The starting design is a nanobody modelled against an acyl carrier protein from a Lentisphaerota bacterium, with its CDR2 and CDR3 loops resting on a helix and the loop that follows it. Every structure and binding outcome here is a prediction from modelled complexes, not a measurement.

Target sequence: MTLEDKVKQIVVESLHSEESQVKLESSFVNDLGADSLDLAELMMNIEDAFKDHIDDNIPESDAEKFETVGSVVEFLRSKGVPEEVN

Starting nanobody: QVQLVESGGGVVQTGDSLMLSCTVSGHTSSIRAMGWFRQTPRKQREFVAAIYTLGGRRIYGNSVKGRFTVSRDNAKNMVYLRMNSLKPEDTAVYFCAVSERLQYYQTEEEDYDYWGQGTQVTVSS

Residues are numbered sequentially along each chain, not by an antibody scheme. In CDR2, the binder's Y52 and R57 lie against the target's M44, and R57 forms a salt bridge with E47. The binder's framework residue K65 pairs with target D56. In CDR3, L102 covers target L37 and M44. Its neighbor Y104 lies among the target's M43, M44, E47, N57 and I58, hydrogen bonding to E47 and the I58 backbone. The binder's Y105 meets target M43, I58 and E60, and bonds to the backbone from I58 to E60. All swaps are in the binder, and each round starts from the running best.

The first round combines Y52L and R57Q, which I read as a large loss for predicted binding. The variant has no reliable modelled pose. Both original CDR2 residues touch the target's M44, and glutamine lacks the charge that pairs R57 with E47. Either swap could be responsible, and the starting design remains the running best.

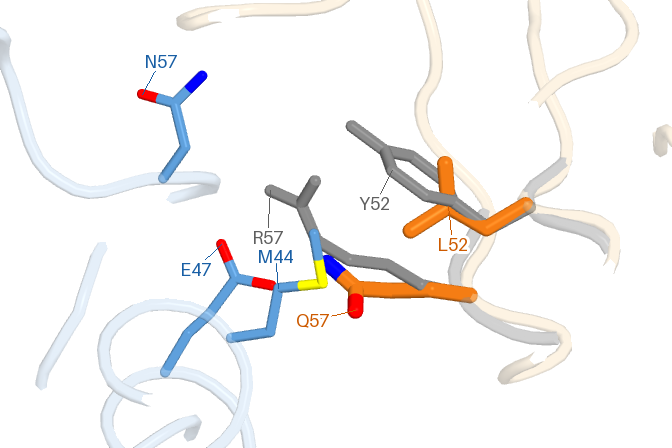
Y52L and R57Q overlaid on the earlier pose near target M44, E47 and N57, with old side chains gray, new ones orange and target residues blue. Each close-up shows one of several predicted models, with close polar atoms joined by dashes; the description keeps to bonds found in a majority of the models.

The second round makes Y52F and T107S, and in silico, affinity improves over the running best. Phenylalanine keeps the contact with target M44, so the tyrosine hydroxyl appears dispensable. Position 107, in CDR3, has no consistent contact with either side chain. The contacts do not explain the gain, and both swaps are carried forward.

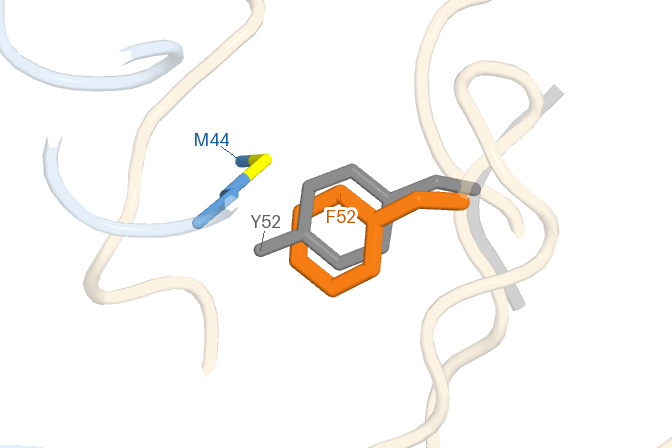
Y52F beside target M44.

For L54R with R58T, both in CDR2, computed binding is higher. The old leucine simply leans on the target's acidic E41. Arginine forms a salt bridge with it, lies against M44 and hydrogen bonds to N45. Position 58 makes no lasting contact before or after. Charge pairing is the likely benefit, although the swaps are not tested apart. Both join the running best.

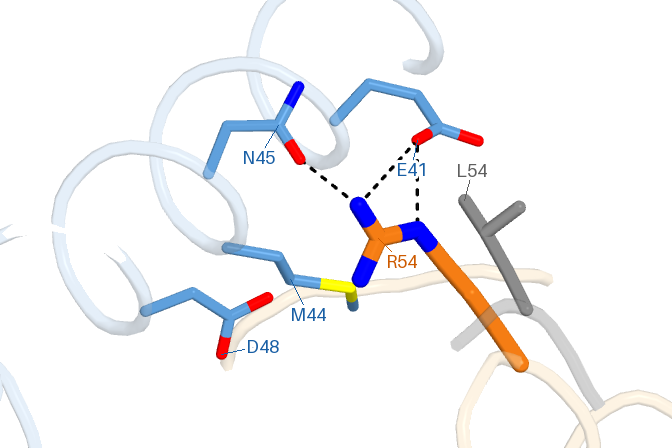
L54R with target E41, M44, N45 and D48.

In round four, there is reason to expect that L102F and Y104R make binding much weaker. No dependable complex emerges. Phenylalanine adds a rigid ring where leucine fits against target L37, E41 and M44, while arginine puts a charge into the largely nonpolar site around M43, M44 and I58. Either could spoil the fit, and neither is kept.

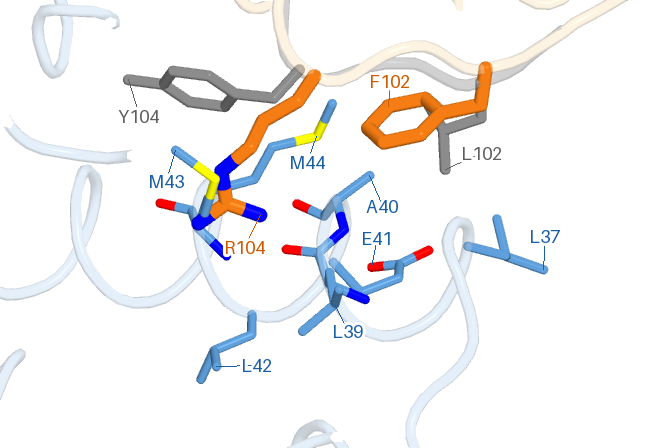
L102F and Y104R overlaid on the earlier pose, with target L37, A40, E41, M43 and M44.

After R54E, L102G and Y105D, predicted binding deteriorates sharply. The placement of the nanobody becomes uncertain. Glutamate would face the target's E41 with a like charge, glycine removes the side chain covering L37 and M44, and aspartate replaces a ring with an acid near E60. All three are plausible liabilities, and all are discarded.

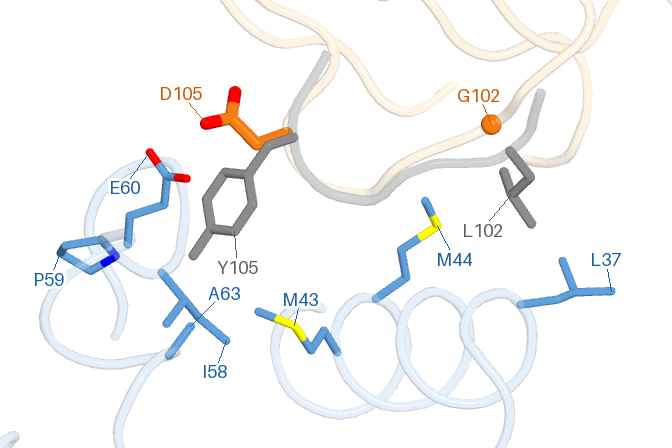
L102G and Y105D overlaid on the earlier pose, with target L37, M44, I58 and E60.

The computed outcome of R54V with Y105F is a loss of binding. Valine holds none of the arginine's contacts with target E41, M44 and N45. Phenylalanine still touches target M43, P59, E60 and A63 but loses the backbone hydrogen bonds and the I58 contact, and the binder's Y104 parts from target N57. Polar anchors disappear at two sites, which probably accounts for the decline. The running best stands.

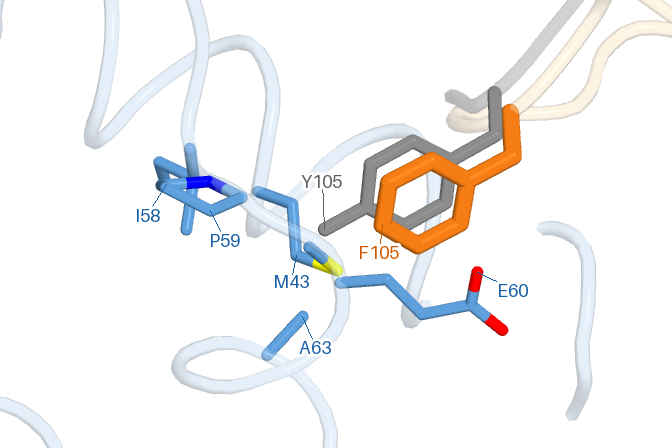
Y105F with target M43, I58, P59, E60 and A63.

Round seven brings R54E, Y104A and Y105F, which I take as a heavy loss for modelled binding. The variant finds no convincing pose. The charge facing target E41 is reversed, the ring lying against M43 and M44 is cut to a methyl group, and both tyrosine hydroxyls go. The damage cannot be apportioned, and the set is dropped.

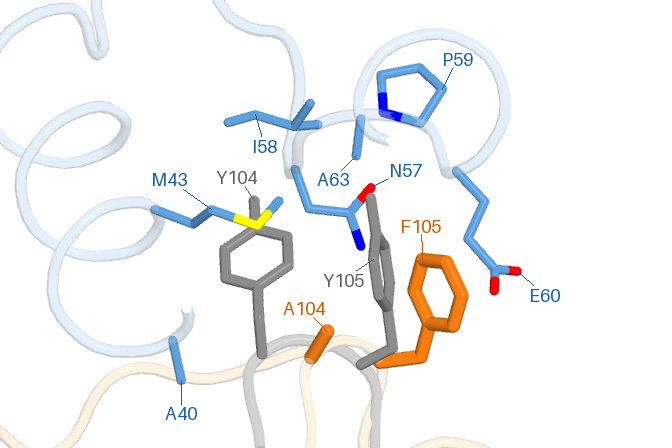
Y104A and Y105F overlaid on the earlier pose, with target M43, N57, I58 and E60.

With Y104I alone, affinity in silico falls far below the running best. Here a single swap leaves the complex without a trustworthy pose. Isoleucine is hydrophobic, but it is short and branched, and its side chain cannot hydrogen bond to target E47 or the I58 backbone. The site appears to need more than a greasy filler, so tyrosine stays.

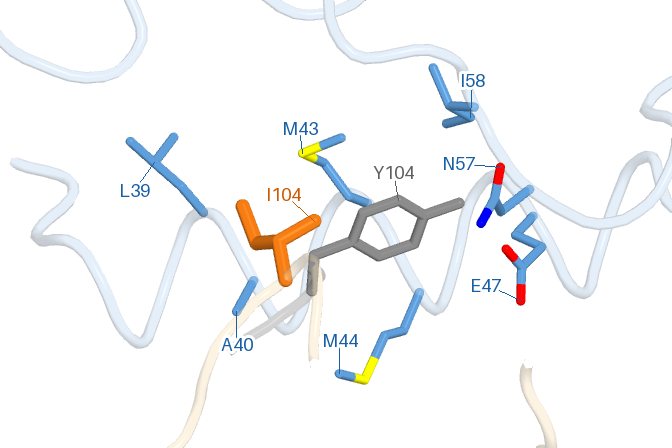
Y104I overlaid on the earlier pose, with target M43, M44, E47 and I58.

For the CDR3 trio L102M, Q103Y and Y105W, predicted binding is higher. Methionine keeps target L37 and M44 and trades E41 for A40. Q103 only grazes target A40 and M44, whereas tyrosine rests on S36. Tryptophan retains the I58 backbone bond and the E60 contact but gives up the tyrosine's other partners. Elsewhere, the binder's R32 reaches target L37, its Y104 exchanges N57 for A63, and its E108 comes near the like-charged E60. A better overall fit may outweigh the lost bonds, and all three swaps are adopted.

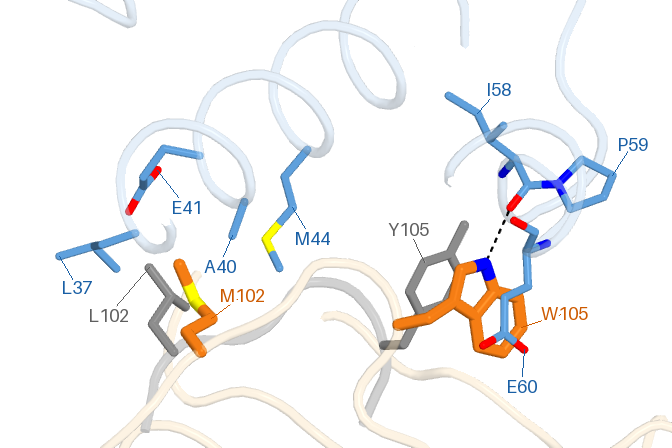
L102M and Y105W with target L37, A40, M44, I58 and E60.

There is reason to expect that R54I with Y104F weakens binding greatly. The modelling settles on no clear arrangement. In the running best, R54 forms salt bridges with both E41 and D48 of the target, which isoleucine cannot do. Phenylalanine lacks the hydroxyl that presumably ties Y104 to E47 and I58. The pair is set aside.

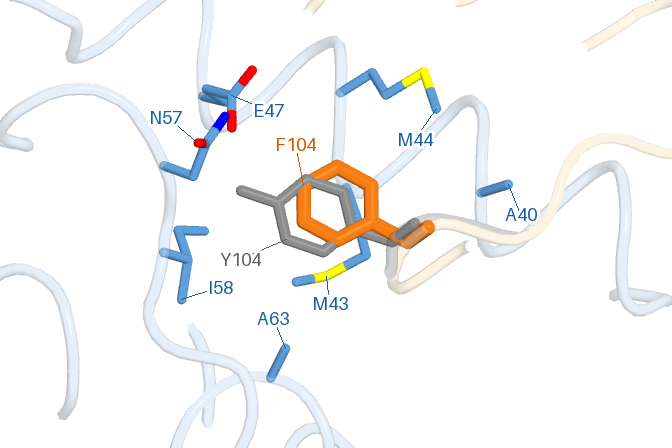
Y104F overlaid on the earlier pose, with target M43, M44, E47 and I58.

After the reversion W105Y, modelled binding deteriorates steeply. Tyrosine regains its bonds to the target's P59 and E60 backbone, the binder's Y104 returns from A63 to N57, and its E108 no longer crowds target E60. These contacts look favorable and do not explain the result. The comparison does show that tryptophan matters alongside M102 and Y103, and that more hydrogen bonds need not mean a better design. W105 is retained.

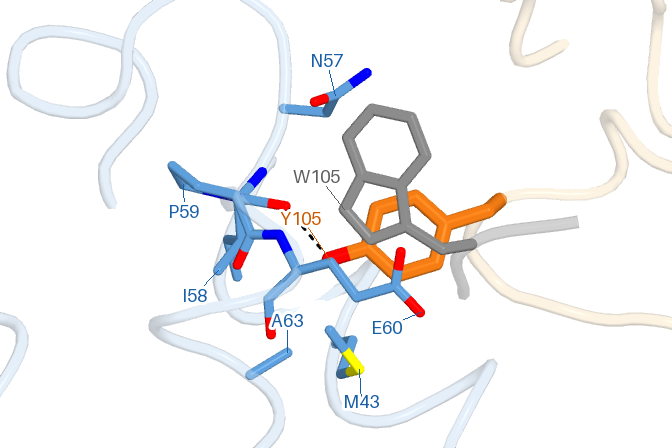
W105Y with target M43, I58, P59 and E60.

The predicted outcome of Y104F on its own is a loss of binding. The ring keeps all its nonbonded contacts, with target M43, M44, E47, I58 and A63, but both hydrogen bonds vanish. This isolates the value of the hydroxyl, and Y104 remains. The decline is smaller than in round ten, which suggests that R54I adds a cost of its own there.

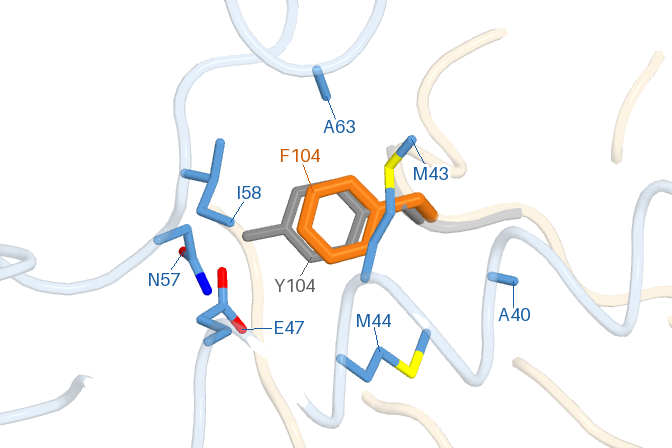
Y104F with target M43, M44, E47, I58 and A63.

As I see it, R32Y with R57G is a major loss for predicted binding. No credible pose is found. R32, in CDR1, lies against target L37. Glycine at 57 abandons both the M44 contact and the E47 salt bridge, and may loosen CDR2. This round cannot separate the two effects, and both arginines stay.

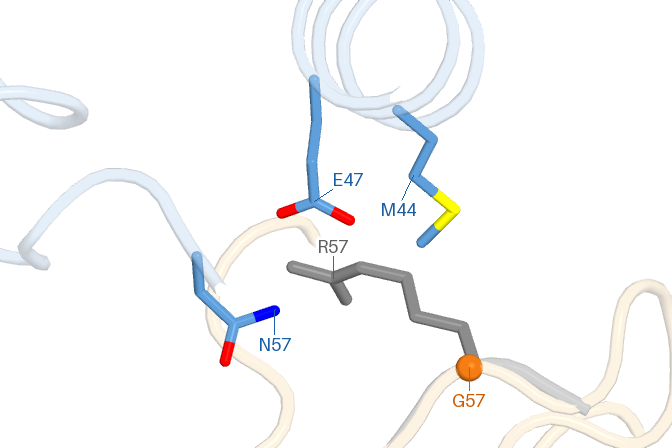
R57G overlaid on the earlier pose, with target M44, E47 and N57.

Round fourteen makes R32K, M102P and Y103K, and affinity in silico declines drastically. The nanobody still docks, but K32 loses its hold on target L37. Proline merely brushes L37 and A40 and no longer reaches M44, while K103 leaves S36 and skims A40 and M44. Added lysines evidently do not make up for lost packing, even on an acidic target. The running best is unchanged.

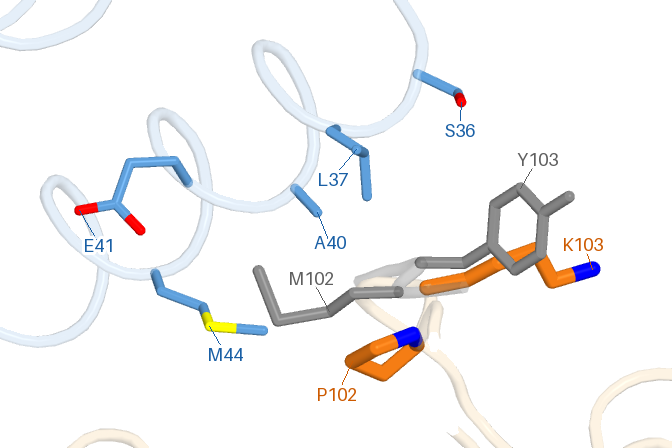
M102P and Y103K with target S36, L37, A40 and M44.

For S107N, computed binding is higher. Serine hardly reaches the target's E60, whereas the longer asparagine hydrogen bonds to it. A neutral amide can donate to a carboxylate without adding charge, and this new bond probably explains the gain. The swap enters the running best.

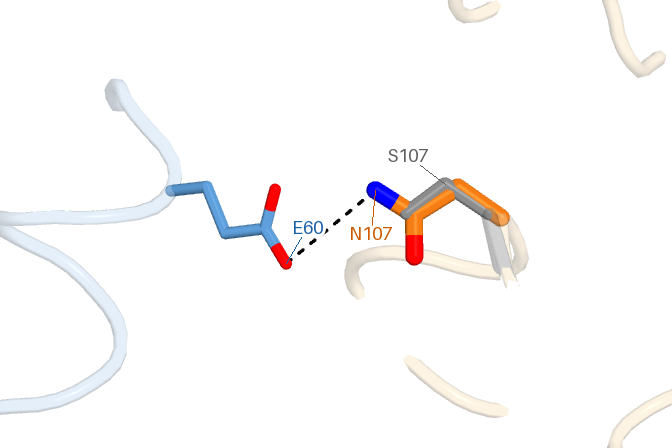
S107N beside target E60.

There is reason to expect that R32Y by itself makes binding far weaker. Tyrosine still lies against target L37, and the only contact lost is in another loop, between the binder's T58 backbone and target N57. A shifted pose or the missing positive charge might contribute, but the contacts leave so large a drop unexplained. The swap is not kept.

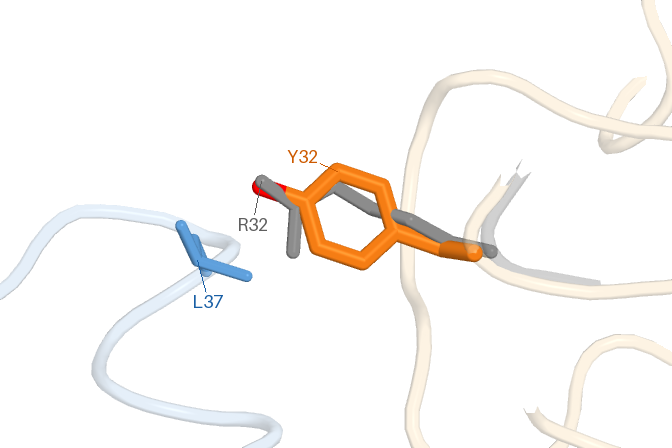
R32Y beside target L37.

The best design overall carries Y52F, L54R, R58T, L102M, Q103Y, Y105W and, by way of serine, T107N. It has a confidently modelled interface and is predicted to bind far better than the start.

Final nanobody: QVQLVESGGGVVQTGDSLMLSCTVSGHTSSIRAMGWFRQTPRKQREFVAAIFTRGGRTIYGNSVKGRFTVSRDNAKNMVYLRMNSLKPEDTAVYFCAVSERMYYWQNEEEDYDYWGQGTQVTVSS

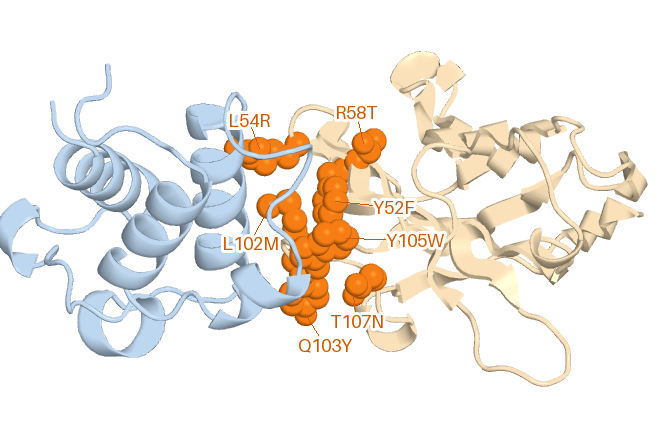
The whole final complex, with the target pale blue, the binder pale orange and side chains that differ from the start as orange spheres.

The predictions favor a binder that covers the target's nonpolar patch of L37, A40, M43 and M44 while pairing with the acids around it. Tyrosine at binder position 104 is central, supplying both a ring and a hydroxyl for target E47 and the I58 backbone. Tryptophan is preferred at 105 in the final loop, and asparagine at 107 engages target E60. Arginine is favored at 32, beside target L37. Arginines at 54 and 57 pair with target E41, D48 and E47, while the untested K65 holds D56. Phenylalanine at 52, methionine at 102 and tyrosine at 103 complete the packing, though each arrives with other swaps.

The same predictions argue against replacing Y104, even with phenylalanine, and against tyrosine at 32. Less directly, since the evidence comes from combined swaps, they disfavor removing the positive charges at 54 and 57, placing acids opposite the target's acids, and putting glycine or proline at 102.